Designing a minibinder against a PadR-family transcription regulator

How can a small helical protein cover exposed tyrosines while also satisfying the charged groups around them? This site on a bacterial PadR N-terminal domain-containing protein poses that problem, with aromatic rings lying among both acidic and basic side chains.

Target sequence: MASPDALRGHVDAMLLSVLADGPVHGYGAIERIRERSDGALDFPSGTVYPALKRLEGRGLIEGEWASSGRSKRVYRLTPAGTRALADERSDWAATSTVISRVLGAARA

Starting binder: SPLSPAERRQLRLLKRSHRQLVREARRFPDSPRLQRLVRRARRAFAAGDHRALDELDFDAFVEIDELRRRR

A model of the two together, with the target as the first chain:
Amino acid sequence: MASPDALRGHVDAMLLSVLADGPVHGYGAIERIRERSDGALDFPSGTVYPALKRLEGRGLIEGEWASSGRSKRVYRLTPAGTRALADERSDWAATSTVISRVLGAARA
Amino acid sequence: SPLSPAERRQLRLLKRSHRQLVREARRFPDSPRLQRLVRRARRAFAAGDHRALDELDFDAFVEIDELRRRR
């Protein structure tokens, strides 16, 4: 199982991906990553919150306060974020396919 | 408690994040911007002002990330 430290370089793409399911607050993004990874990736707020700030600063997500008056900032993908996610998915699919073939096809 | 299950989880995560922030901020005692953010976050925590706490903790973690990049 990959450690969260080994995958920290991919957290931005993971956040874009979980935000594609719809707007969610920062807690919810952490939970979506955890759920999609079957518990393998439980990133701390100290990793996720700076990443959300980076993504917001790049214009790939945007946040607003929830209309309910609760204390949570809700994030959503922008059109630029949707395009960036598509690029990330394409890049990862190509990379992981190549690596998996070298590692998996030659061993067993 | 009047909180929904989701709100209880959110509150637990917020408090966990605040404790982590306080621990990590000790590593940067000579960073006045960070220490001001942490003091304000502590006051918000004590007052039960969870919106302010969430915002202050977020900004403080961003500041810690910047300080780490410079070291």
């Amino acid at each position: 199982m990959a450690s969260p430290d080994a995958l920290r370089g991919h957290v931005d793409a993971m956040l874009l991906s979980v935000l594609a399911d719809g707007p969610v607050h920062g807690y919810g993004a952490i939970e979506r990553i955890r759920e999609r990874s079957d518990g393998a990736l439980d990133f701390p707020s100290g990793t996720v919150y700076p990443a959300l700030k980076r993504l917001e600063g790049r214009g790939l997500i945007e946040g607003e306060w929830a209309s309910s008056g609760r204390s949570k900032r809700v994030y959503r993908l922008t059109p630029a974020g949707t395009r960036a996610l598509a690029d990330e998915r394409s890049d990862w699919a190509a990379t992981s396919t190549v690596i998996s073939r070298v590692l998996g096809a030659a061993r067993a | 408690s009047p909180l929904s299950p989701a709100e209880r989880r959110q509150l637990r995560l917020l408090k966990r994040s605040h404790r982590q922030l306080v621990r990590e901020a000790r590593r940067f005692p000579d960073s006045p911007r960070l220490q001001r953010l942490v003091r304000r976050a502590r006051r918000a925590f004590a007052a039960g002002d969870h919106r302010a706490l969430d915002e202050l903790d977020f900004d403080a973690f961003v500041e810690i990330d910047e300080l780490r990049r410079r070291r």

All structures here, and all gains, losses and ties, are estimated by computation rather than measured. Each mutant is compared with the parent, meaning the best design so far. Residues belong to the binder unless marked as the target's.

1. What do Leu13→Thr and Gln20→Glu in helix 1 do together with Phe58→His in helix 3? Result: The mutant ranks far better and becomes the parent. Thr13 keeps leucine's contact with target Tyr27, adds target Ile30 and hydrogen-bonds to target Glu31. Where Gln20 only grazed the surface, Glu20 hydrogen-bonds to the backbone of target Ser45 and Gly46. His58 stays against target Tyr49 and trades contact with target Leu52 for hydrogen bonds to target Arg73 and Tyr75. Arg9 also gains a salt bridge to target Glu35. Better polar pairing probably explains the gain, though no single substitution can be credited.

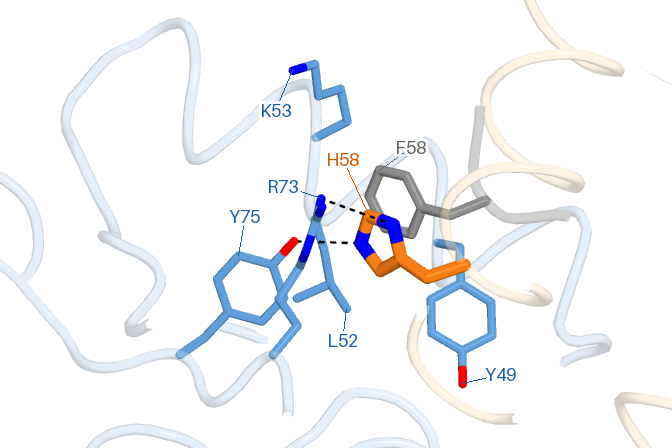
Phe58→His, with the old side chain in gray, the new one in orange, and target residues including Tyr49, Arg73 and Tyr75 in blue. The close-ups each come from a single predicted structure, whose polar contacts are dashed; only those that persist from model to model count as bonds in the text.

2. How does the parent respond to Leu14→Val, Glu20→Gln and Asp65→Glu? Result: The mutant ranks far worse and is dropped. In the parent, Leu14 rests on target Tyr27, Glu20 bonds to the target backbone, and Asp65 in helix 3 meets target Pro50. Glutamine may accept those backbone hydrogen bonds less well than a carboxylate, but no reliable binding arrangement emerges to check this against.

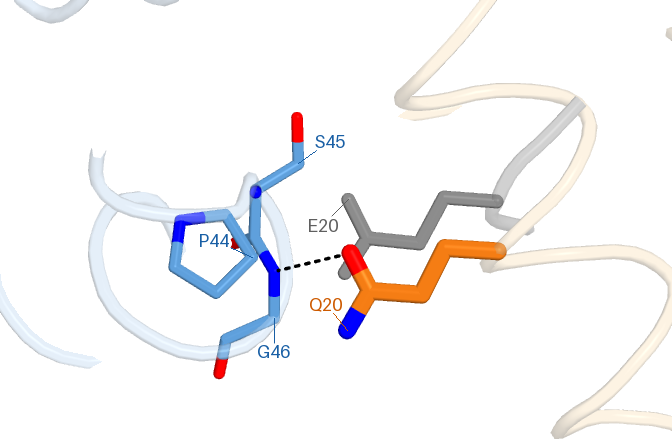
Glu20→Gln beside target Pro44, Ser45 and Gly46.

3. What follows from Asp54→Ile, His58→Leu and Phe61→Val, all in helix 3? Result: This is expected to be a much weaker binder, and it cannot be placed on the target with confidence. Aliphatic side chains cannot reproduce the hydrogen bonds from Asp54 to target Tyr49 or from His58 to target Arg73 and Tyr75. Valine also offers less surface than Phe61, which covers target Ser45, Gly46 and Tyr49. Any of these losses could matter.

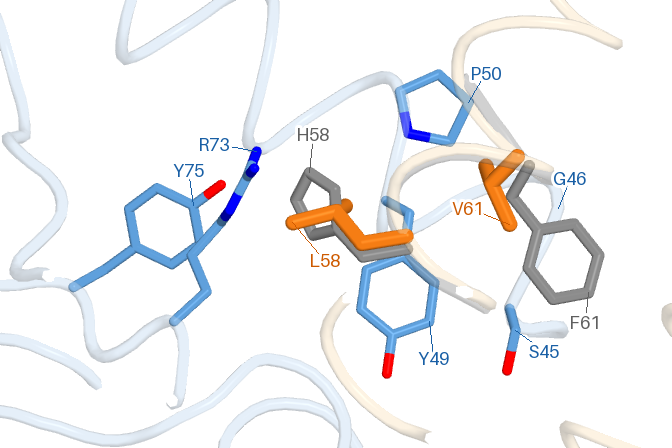
His58→Leu and Phe61→Val, overlaid on the parent's pose near target Gly46, Tyr49, Arg73 and Tyr75.

4. Does His50→Tyr in helix 3 make a difference? Result: The substitution is predicted to be neutral and is not kept. Neither ring makes a lasting contact with the target, which probably explains the tie.

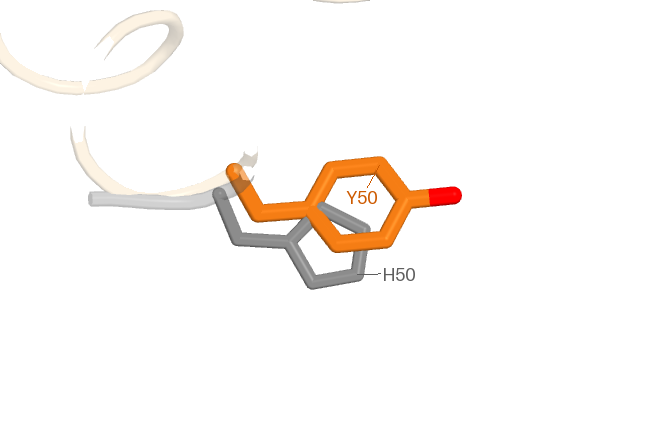
His50→Tyr, with no target residue near enough to be drawn.

5. What is the effect of Thr13→Glu, Arg16→Lys and Arg51→Lys? Result: The mutant ranks far lower, with no dependable model of the complex. Glutamate replaces a hydroxyl that bonds to target Glu31, so repulsion between acids is a plausible cause. Lysine might also alter the salt bridge that Arg16 makes from helix 1 to target Asp42. Arg51 in helix 3 only skims the target loop around Ser71.

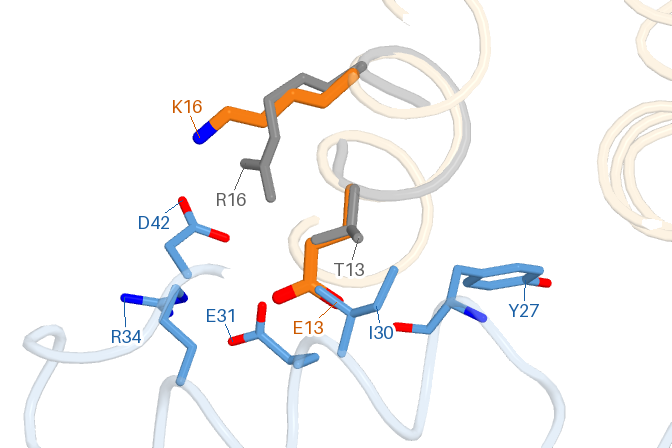
Thr13→Glu and Arg16→Lys, overlaid on the parent's pose near target Tyr27, Glu31, Arg34 and Asp42.

6. How do Leu14→Met, Glu20→Ser and Asp65→His fare? Result: Together they are predicted to be strongly deleterious. The binder's placement becomes uncertain, leaving the fate of its contacts with target Tyr27 and Pro50 unknown. Serine may be too short to reach the backbone groups that Glu20 engages, but its effect cannot be separated from the others.

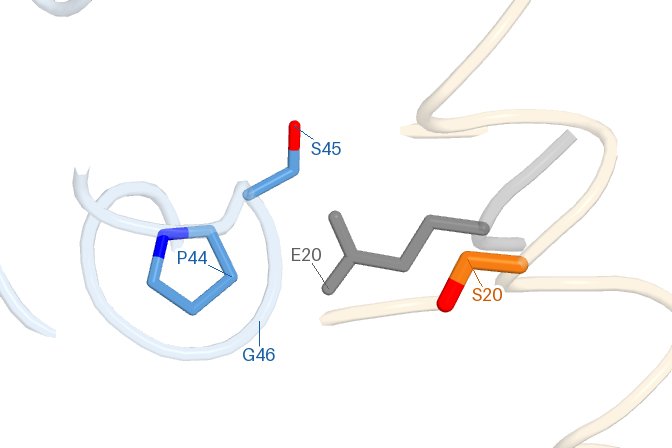
Glu20→Ser beside target Pro44, Ser45 and Gly46.

7. What happens with Asp65→Lys alone? Result: The mutant ranks far worse. Both side chains lie against target Pro50, so the contacts do not explain the drop. One possibility is that a positive charge is unwelcome near target Lys53 and Arg54.

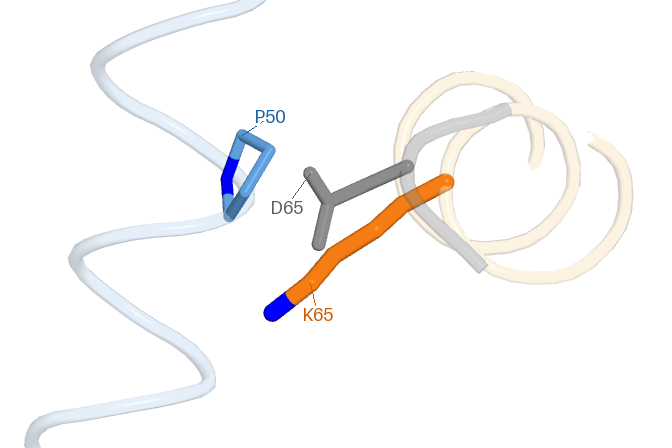
Asp65→Lys next to target Pro50.

8. What happens with Asp57→Leu in helix 3? Result: The modelled interface improves, and this mutant becomes the parent. Asp57 has no persistent target partner, whereas Leu57 settles against target Tyr49. The likely benefit is extra nonpolar cover for a ring already bordered by the binder's His58 and Phe61.

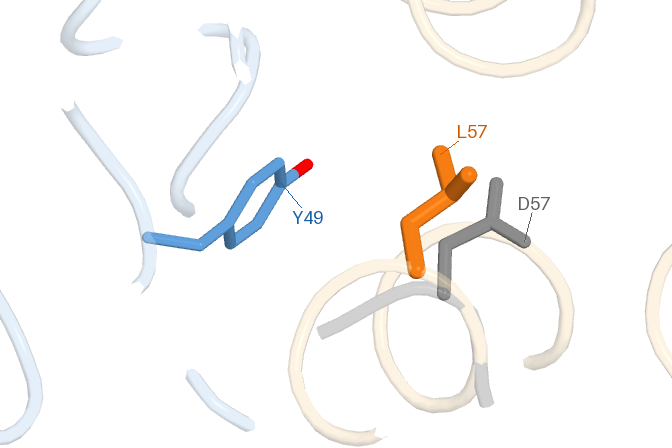
Asp57→Leu next to target Tyr49.

9. How does the charge reversal Glu55→Lys in helix 3 play out? Result: The mutant ranks lower and is set aside. Glu55 forms a salt bridge with target Arg70 and lies along target Lys72 and Arg73. Lys55 meets target Trp65 instead, and the salt bridge from Asp59 to target Arg73 also disappears. This basic loop appears to prefer an acidic partner.

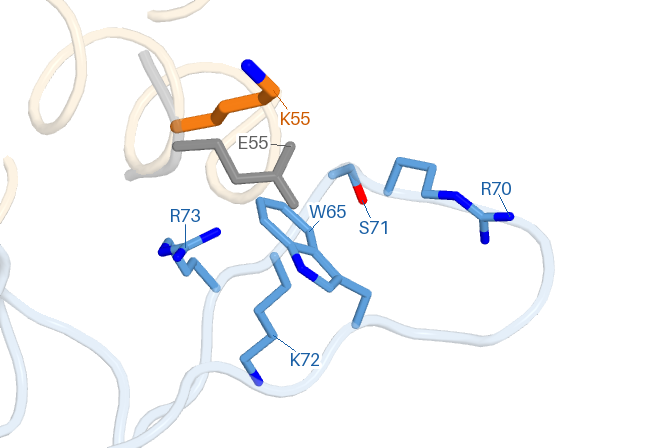
Glu55→Lys with target Trp65, Arg70, Lys72 and Arg73.

10. What comes of Gln10→Glu, Ser17→Asn and Leu57→Lys? Result: A much weaker binder is expected, and no convincing pose is found. In the parent's helix 1, Gln10 touches target Tyr27, Gly28 and Glu31, while Ser17 hydrogen-bonds to target Ser45. An acid beside target Glu31, crowding at position 17, or the loss of leucine from target Tyr49 could each contribute.

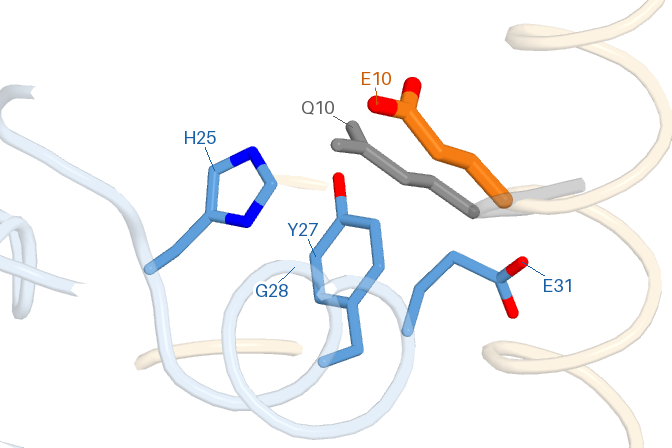
Gln10→Glu, overlaid on the parent's pose near target Tyr27, Gly28 and Glu31.

11. Where do Phe45→Leu, Arg51→Tyr and Glu55→Asp leave the design? Result: It ranks about the same, so the parent stays. Position 45 in helix 2 has no regular target contact with either side chain. Tyr51 reaches target His25 and Lys72, where arginine had no stable hold. Asp55 touches target Trp65 and forms its salt bridge with target Arg73 in place of Arg70, suggesting that either acid can serve this loop.

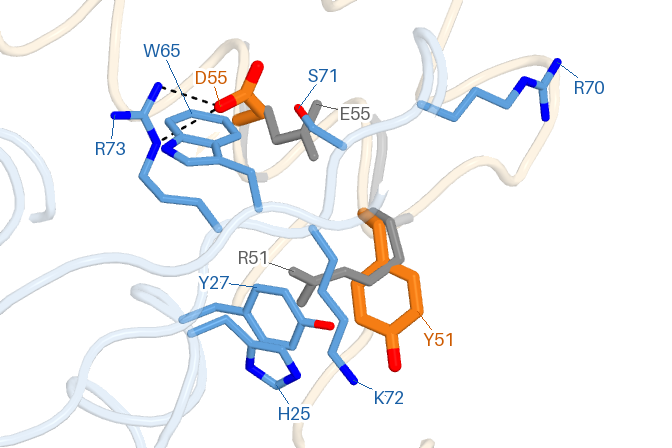
Glu55→Asp and Arg51→Tyr with target His25, Trp65, Arg70, Lys72 and Arg73.

12. Does Leu14→Phe change the ranking? Result: The ranking is essentially unchanged, and leucine is retained. Both side chains contact target Tyr27. Asp54 gains a hydrogen bond to that tyrosine's backbone while Arg9 loses its salt bridge to target Glu31, so gains and losses may cancel.

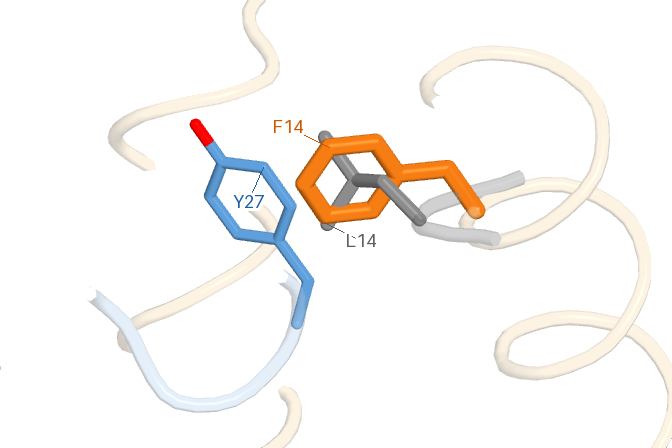
Leu14→Phe next to target Tyr27.

13. What does Phe61→Gln do? Result: The modelled interface deteriorates sharply. Phe61 spreads over target Ser45, Gly46 and Tyr49, but the mutant adopts a different pose, with Gln61 against target Lys72. Glycine leaves backbone exposed for a flat ring to cover, and that fit may help hold the binder's orientation.

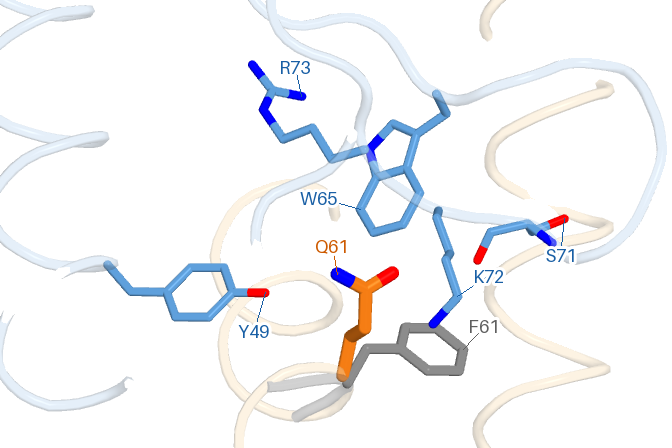
Phe61→Gln, with the parent overlaid on the mutant's pose near target Tyr49, Trp65, Lys72 and Arg73.

14. How do Asp54→Leu, His58→Ile and Asp59→Glu compare with the parent? Result: The mutant ranks far lower and has no trustworthy pose. The side chains that hydrogen-bond to target Tyr49 and Tyr75 are gone, and the acid paired with target Arg73 is longer. As in mutant 3, greasy replacements at positions 54 and 58 seem a poor match, although neither is tested alone.

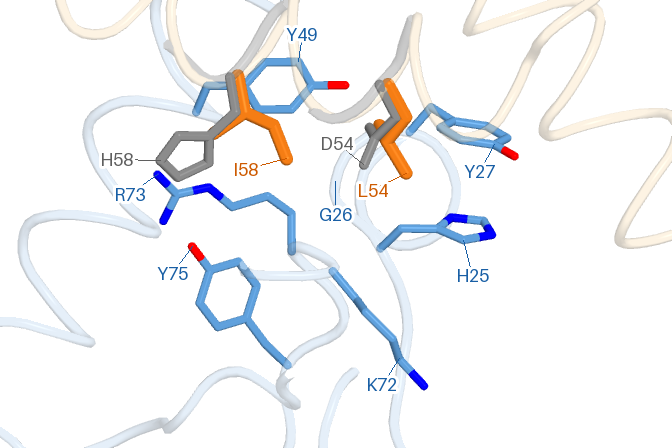
His58→Ile and Asp54→Leu, overlaid on the parent's pose near target Tyr27, Tyr49, Arg73 and Tyr75.

15. What does Arg51→Tyr do by itself? Result: It is predicted to be neutral and is not carried forward. Unlike arginine, Tyr51 sits steadily against target Lys72, but Glu55 loses its contact with that lysine. One contact may simply replace another.

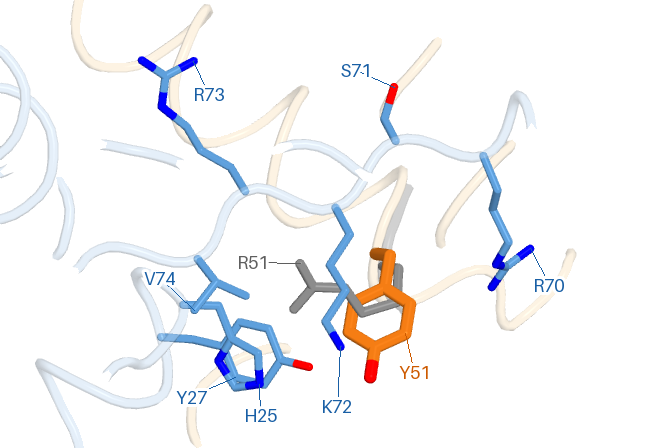
Arg51→Tyr with target His25, Ser71 and Lys72.

16. What is the outcome of Ser17→Thr, Asp54→Glu and Val62→Ile? Result: The mutant ranks worse. Each side chain grows by one carbon. Thr17 loses serine's hydrogen bond to target Ser45, and Glu54 touches target His25 and Tyr27 without aspartate's bond to target Tyr49. Ile62 keeps valine's contact with target Lys53 and reaches target Tyr49, but Leu57 leaves that ring. The short polar side chains may fit the local geometry better.

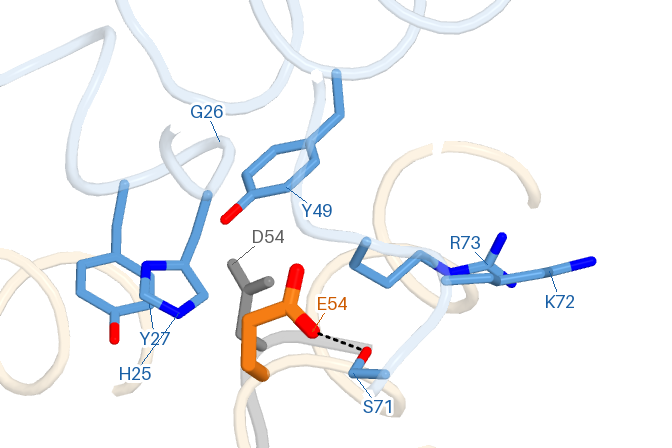
Asp54→Glu with target His25, Tyr27 and Tyr49.

The best design overall is mutant 8, which carries Leu13→Thr, Gln20→Glu, Asp57→Leu and Phe58→His. It ranks far better than the start, and its interface is predicted with confidence.

Final binder: SPLSPAERRQLRTLKRSHRELVREARRFPDSPRLQRLVRRARRAFAAGDHRALDELLHDAFVEIDELRRRR

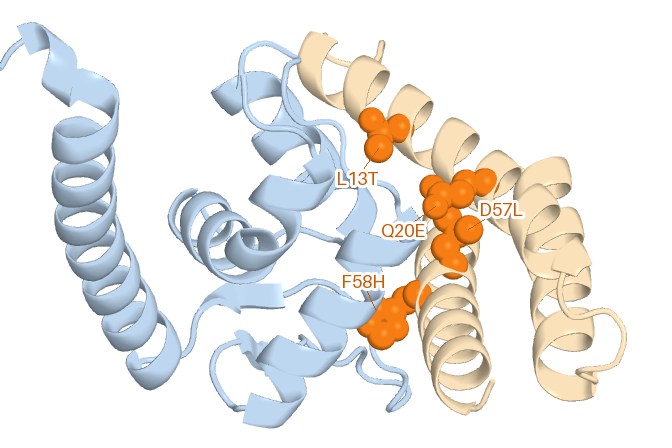
The final complex, with the target in pale blue, the binder in pale orange and the side chains that differ from the start as orange spheres.

The predictions favor a binder that covers target Tyr27 and Tyr49 with helices 1 and 3 while pairing the polar groups around them. In helix 1, leucine or phenylalanine at position 14 suits target Tyr27. The favored polar set is Thr13 for target Glu31 and Arg34, Ser17 for target Ser45, and Glu20 for the nearby target backbone, with Arg9 and Arg16 meeting the target's acids.

In helix 3, the predictions favor nonpolar Leu57 and aromatic Phe61 on target Tyr49, alongside hydrogen-bonding Asp54 and His58. They also favor acids at positions 55 and 59 facing the target's basic loop, and Asp65 beside target Pro50.

Single substitutions argue against lysine at position 55 or 65 and glutamine at 61. Combined substitutions argue, less certainly, against acids beside target Glu31, aliphatic residues at 54 and 58, larger side chains at 17, and loss of the carboxylate at 20.